# Fitting a helical minibinder to a Vibrio Ref nuclease

A surface that mixes oily and charged side chains poses a double problem: a binder must cover the nonpolar patches without burying nearby polar groups unpartnered. The site on this target, a Ref family recombination enhancement nuclease from Vibrio, was such a surface, with aromatic rings and leucines lying among lysines and glutamates.

Target sequence (possibly one domain of the protein): MKGRTPTAEEKRIMDAIGRLPCIACWLHGRENPVISLHHVFGRVGERAHAYVLPLCCYHHDTLLEADKRAQYPDMIPIHAKGKYGGKAQWKIHNGTETELLFKVYKLSGLPLELLENIYPQHSEH

Starting minibinder, 89 residues: MAEQIEEAIRELEQSFLSRLSELRRSGSSSRSDRESLRRRMRFMFEFMYYLLEKNKSDPETYRALLKLILSAYRRLTREFDELFRRFSQ

All structures and binding outcomes here were predicted, not measured.

The binder met the target mainly through two helices. Helix 1 ran along target K91, I92, H93 and T96, while helix 2 stretched from target L27 past F102 to Y119. Every mutation was in the binder, and each candidate was compared with the reference, the best design up to that point.

## M1S

The M1S candidate's affinity probably stayed level with the reference. M1, at the binder's N-terminus, had made a backbone hydrogen bond with target Q121, whereas serine found no lasting partner. That terminal contact seemed dispensable, and the starting design remained the reference.

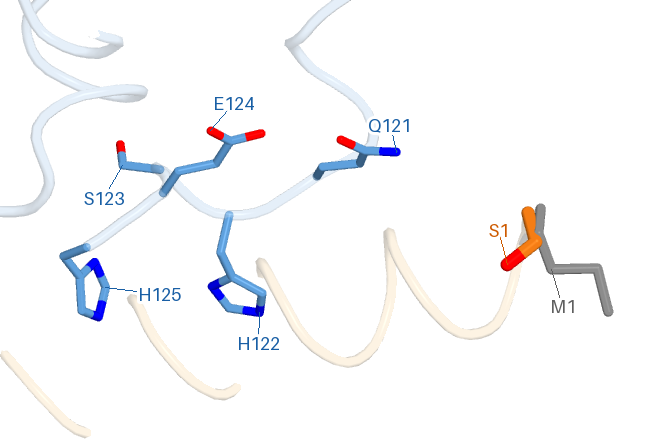
M1S near target Q121 and H122, with the old side chain gray, the new one orange and target residues blue. In every panel, a dashed line is a polar contact in that particular model; a bond that most other predictions lack is treated as absent in the text.

## S15Y

With S15Y, the binder was predicted to bind far worse. S15 on helix 1 had rested against target K91, and with tyrosine there the complex could not be modelled reliably. A large ring plausibly did not fit where a small serine had sufficed. The mutation was dropped.

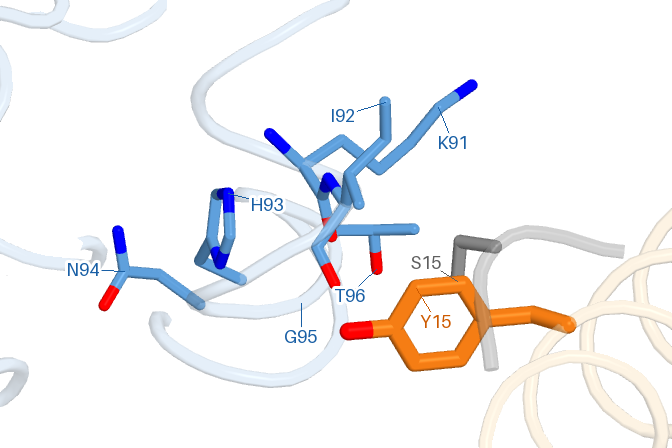
S15Y beside target K91, I92 and T96.

## R19W/R40G

Predicted binding for R19W/R40G worsened sharply, and no dependable arrangement of the complex emerged. R19 on helix 1 had lain against target I92 and H93. R40 on helix 2 had touched target L27 and hydrogen-bonded to the backbone of K91 and I92. Tryptophan added bulk, while glycine removed those bonding groups and tends to weaken helices. Either could have been responsible, and neither was kept.

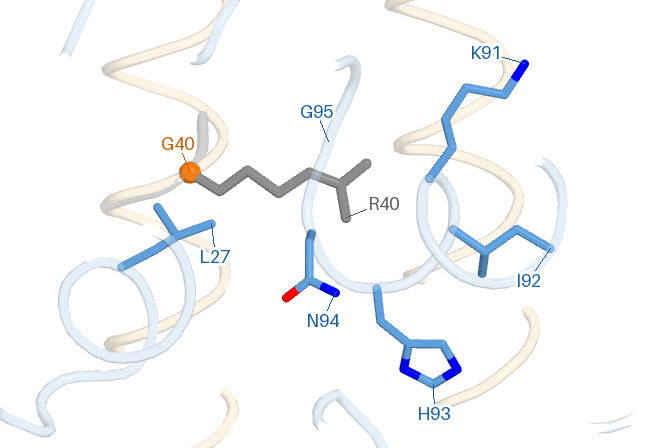
R40G near target L27, K91 and I92, with the candidate laid onto the earlier design's pose.

## E22D

E22D probably left affinity about where it was. E22 on helix 1 had hydrogen-bonded to target Q89 and H93, but the shorter aspartate only grazed I92. Those bonds apparently added little, perhaps because water could replace them. The reference was unchanged.

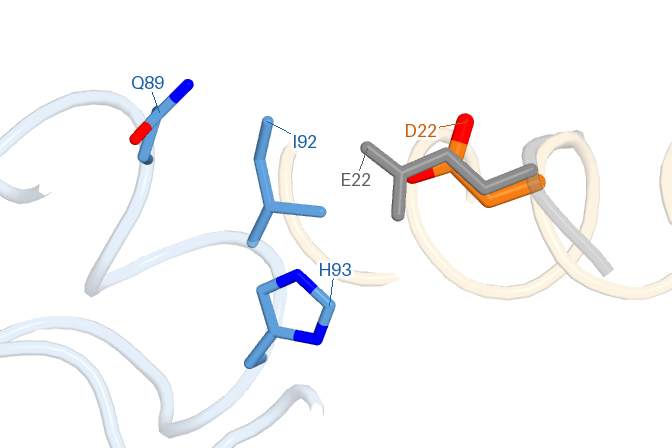
E22D near target Q89, I92 and H93.

## A8E

The A8E candidate was expected to bind better. A8 on helix 1 had made no consistent contact. Glutamate reached the target, hydrogen-bonding to T96, T98 and Y119, and binder I5 also settled against Y119. A carboxylate is a good acceptor for hydroxyl groups like these, which likely explained the gain. A8E was carried forward as the new reference.

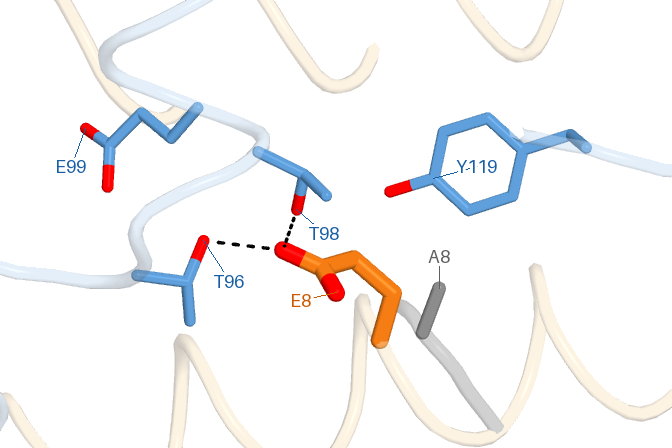
A8E among target T96, T98 and Y119.

## L12F

For L12F, computed binding fell steeply. L12 on helix 1 had nestled against target T96 and E99, while phenylalanine touched only E99. Binder E8 also lost its packing against T96, and binder E46 its salt bridge to target K103. The rigid ring may have been too large, nudging both helices out of place. Leucine stayed.

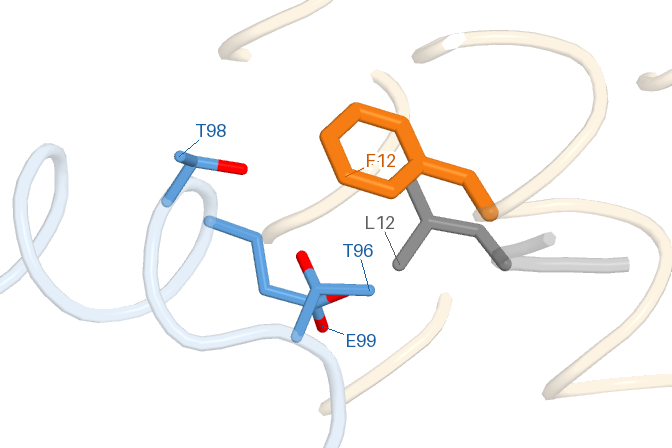
L12F beside target T96 and E99.

## F43I

The F43I candidate's affinity probably rose above the reference. F43 on helix 2 had contacted target W26, L27 and K103, and isoleucine exchanged L27 for E99. Binder R39 regained contact with L27 and R40 reached target N94 and G95, although E8 slipped away from T96. A smaller hydrophobic side chain may have let the helix sit closer. F43I joined A8E in the reference.

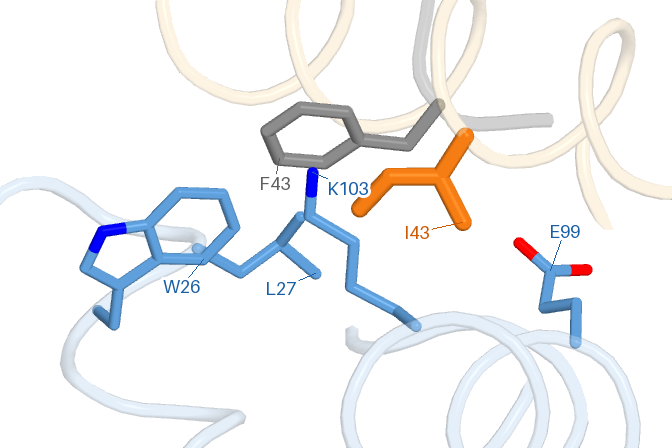
F43I among target W26, L27, E99 and K103.

## E22Q/N55Q

With E22Q/N55Q, the binder was predicted to bind better. Position 22 only brushed target I92 and H93, before and after. On helix 2, N55 had lacked a steady partner, but the longer glutamine lay against target H122. Nearby, binder Y50 met Y119, E53 gained a backbone hydrogen bond to Q121, and K54 formed a salt bridge with E116, while some contacts elsewhere lapsed.

The gains clustered around position 55, but neither mutation was tested alone, so credit could not be assigned. Both entered the reference.

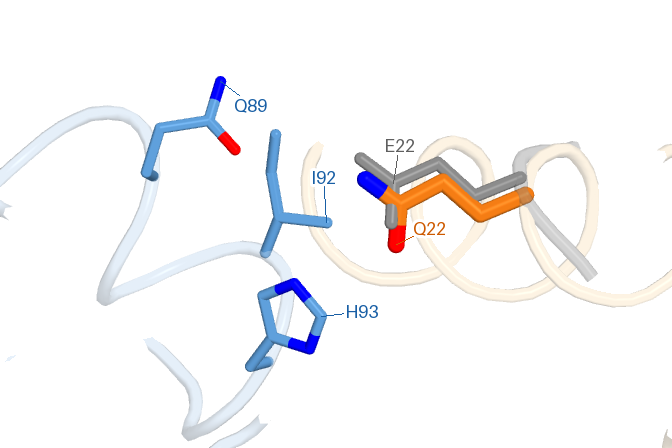
E22Q near target Q89, I92 and H93.

## R40K

Modelled binding for R40K was much weaker. Arginine had lain along target L27, N94 and G95 while hydrogen-bonding to the backbone of K91 and I92. Lysine held no consistent contact, and binder S15 lost K91. Since the charge was preserved, the result pointed to arginine's flat guanidinium group, which can donate to several carbonyls at once. R40 stayed.

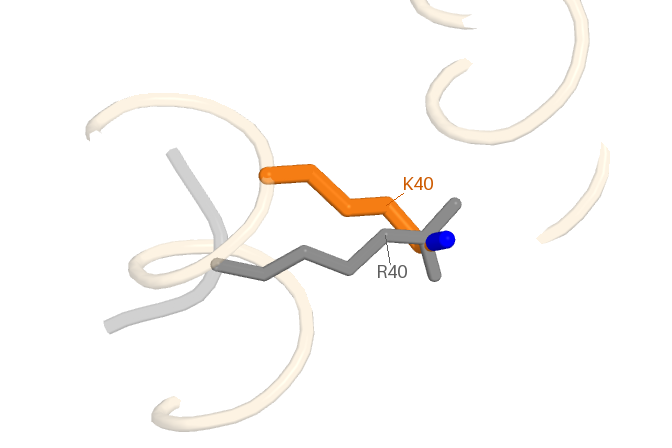
R40K, with the earlier binder laid onto the new pose and no target residues drawn.

## S36D

The S36D candidate's affinity probably sank far below the reference. S36 on helix 2 had sat against target H28, and aspartate left the binder without a credible placement. A carboxylate may have been hard to accommodate so near the backbone carbonyl of target L27, though no reliable structure could confirm this. Serine was retained.

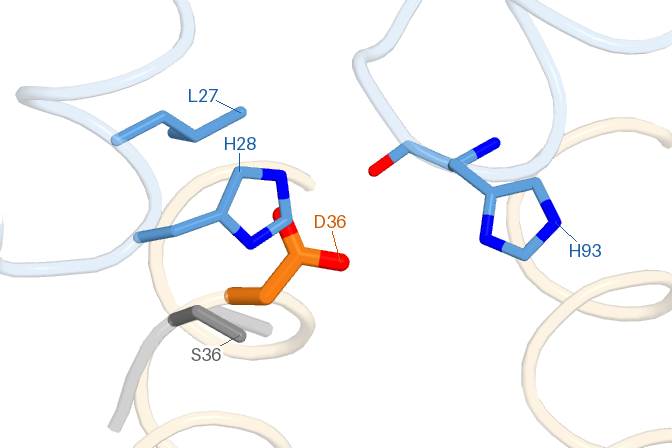
S36D near target L27, H28 and H93, with the candidate laid onto the earlier design's pose.

## E11D/L12Q

E11D/L12Q was expected to bind about as well as the reference. Aspartate kept E11's salt bridge to target K91, and glutamine replaced leucine's packing against T96 and E99 with a hydrogen bond to E99. Binder E8 recovered T96 but came close to the like-charged E99, and helix 2 lost some contact with target Y119 and Q121.

Set beside L12F, this suggested that position 12 tolerated polarity better than bulk. The pair was not adopted.

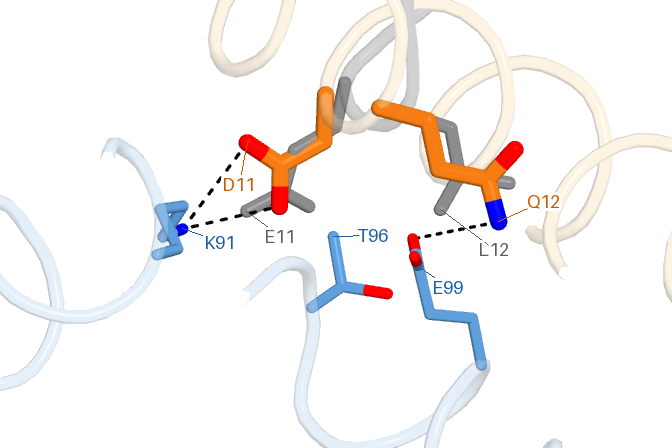
E11D/L12Q beside target K91, T96 and E99.

## S32Q

Predicted binding held steady with S32Q. S32 on helix 2 had only skimmed target H28. Glutamine hydrogen-bonded to that residue's backbone, and binder S36 bonded to the backbone of L27. Bonds at the edge of an interface compete with water, which may be why these brought no clear benefit. The reference stood.

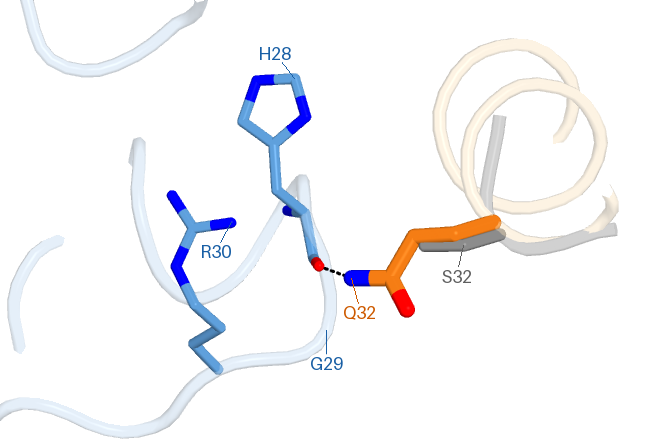
S32Q near target H28, G29 and R30.

## K54L

K54L probably lowered affinity a great deal. K54, late in helix 2, had formed a salt bridge with target E116, hydrogen-bonded to the backbone of Y119 and lain against Y119 and Q121. Its own backbone had bonded to H122. With leucine, the docking became uncertain. Leucine could mimic lysine's hydrocarbon stem but not its charged tip, the likely missing piece. It was discarded.

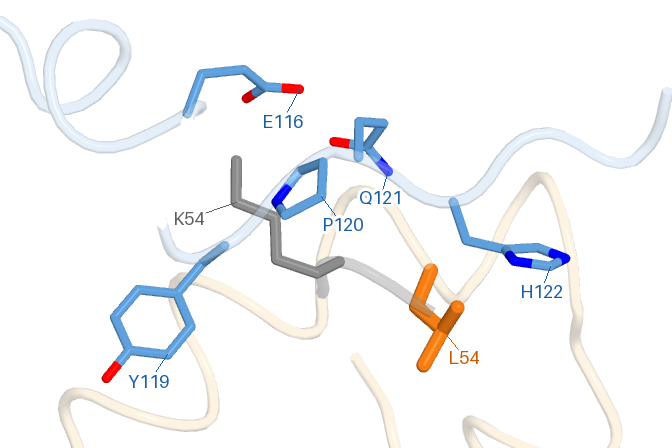
K54L near target E116, Y119, Q121 and H122, with the candidate laid onto the earlier design's pose.

## E46T

The E46T candidate was predicted to bind far worse and yielded no trustworthy complex. E46 on helix 2 had rested against target F102 and paired with K106. Threonine is short, uncharged and less suited to helices, so it may have sacrificed packing, the salt bridge and helix stability together. Glutamate stayed.

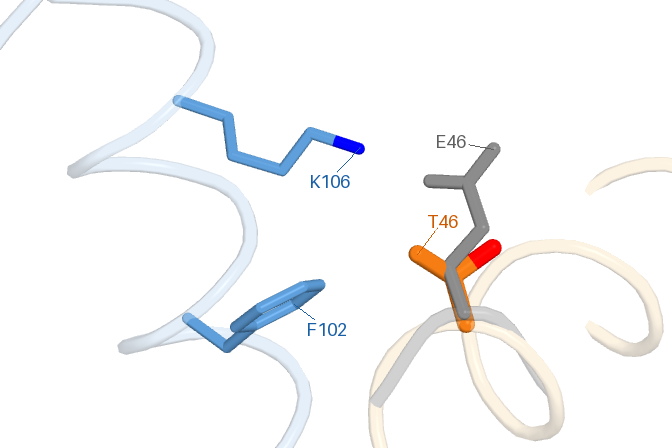
E46T beside target F102 and K106, with the candidate laid onto the earlier design's pose.

## Q22Y/R42E

For Q22Y/R42E, computed binding was essentially unchanged. Tyrosine made fuller contact with target I92 and H93 than glutamine had, while position 42 on helix 2 had no steady partner with either charge. Binder R19 and S36 gained hydrogen bonds, but S18 lost I92 and R39 lost its bond to L27. These shifts may have cancelled out, and neither mutation was kept.

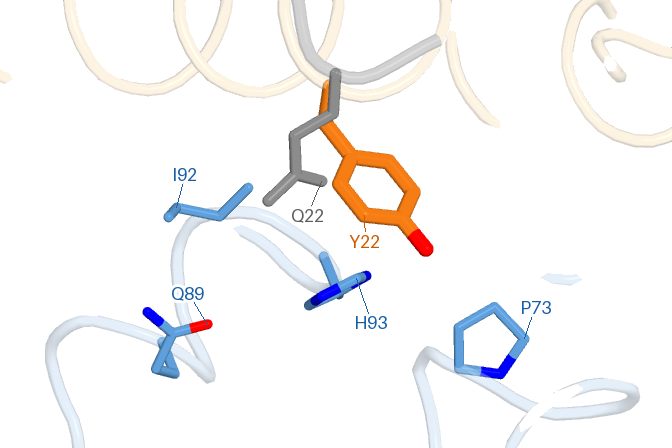
Q22Y near target Q89, I92 and H93.

## E11D/R19K

The E11D/R19K candidate's affinity probably matched the reference. D11 again preserved the salt bridge to target K91, though not the contact with T96. K19 stayed against I92 and hydrogen-bonded to H93, which arginine had simply touched. Unlike position 40, position 19 appeared to accept either basic side chain. The reference did not change.

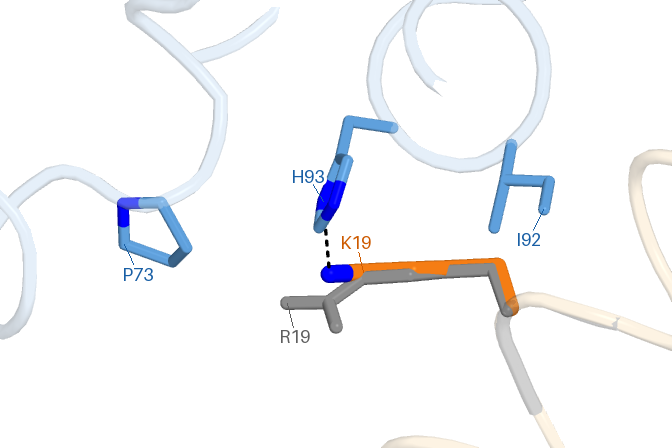
R19K beside target I92 and H93.

## R40Q

With R40Q, the binder was expected to bind much worse. Glutamine still touched target L27 and hydrogen-bonded to the backbone of H93, but it lost arginine's bonds to K91 and I92. Binder S15 and S18 also parted from those two residues. As with lysine, a polar side chain alone seemed unable to replace arginine's reach and geometry. R40 was retained.

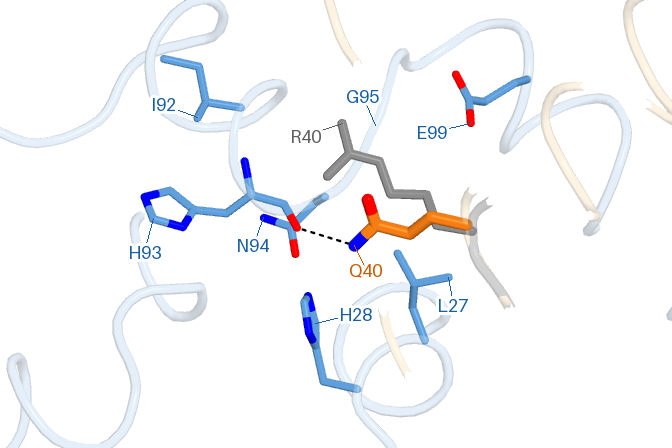
R40Q among target L27, I92, H93 and N94.

## The resulting design

The best design overall carried A8E/E22Q/F43I/N55Q. It was predicted to bind far better than the starting binder, with a confidently modelled interface.

Final sequence: MAEQIEEEIRELEQSFLSRLSQLRRSGSSSRSDRESLRRRMRIMFEFMYYLLEKQKSDPETYRALLKLILSAYRRLTREFDELFRRFSQ

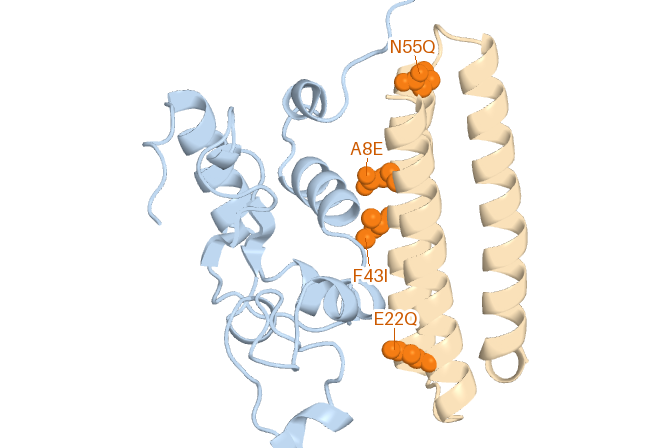
The whole final complex, with the target pale blue, the binder pale orange and the mutated side chains as orange spheres.

## What this target wants from a binder

The predictions favored a helix 2 held by long, charged side chains: R40 at the backbone of target K91 and I92, E46 at K106, and K54 at E116 and the backbone of Y119. Among them, binder F47, Y50 and L51 covered the patch formed by target F102, L112 and Y119, although these binder residues were never varied. At position 43, isoleucine was preferred to phenylalanine.

On helix 1, the models favored glutamate at position 8, near target T98, and accepted either acid at 11, opposite K91. Glutamine at 55, against target H122, was favored together with E22Q. Binder positions 1, 22, 32 and 42 looked permissive, and added contacts at 22 and 32 earned little.

The predictions argued against aromatic bulk at binder positions 12 and 15, aspartate at 36, removing the charge at 46 or 54, and replacing R40, even with lysine.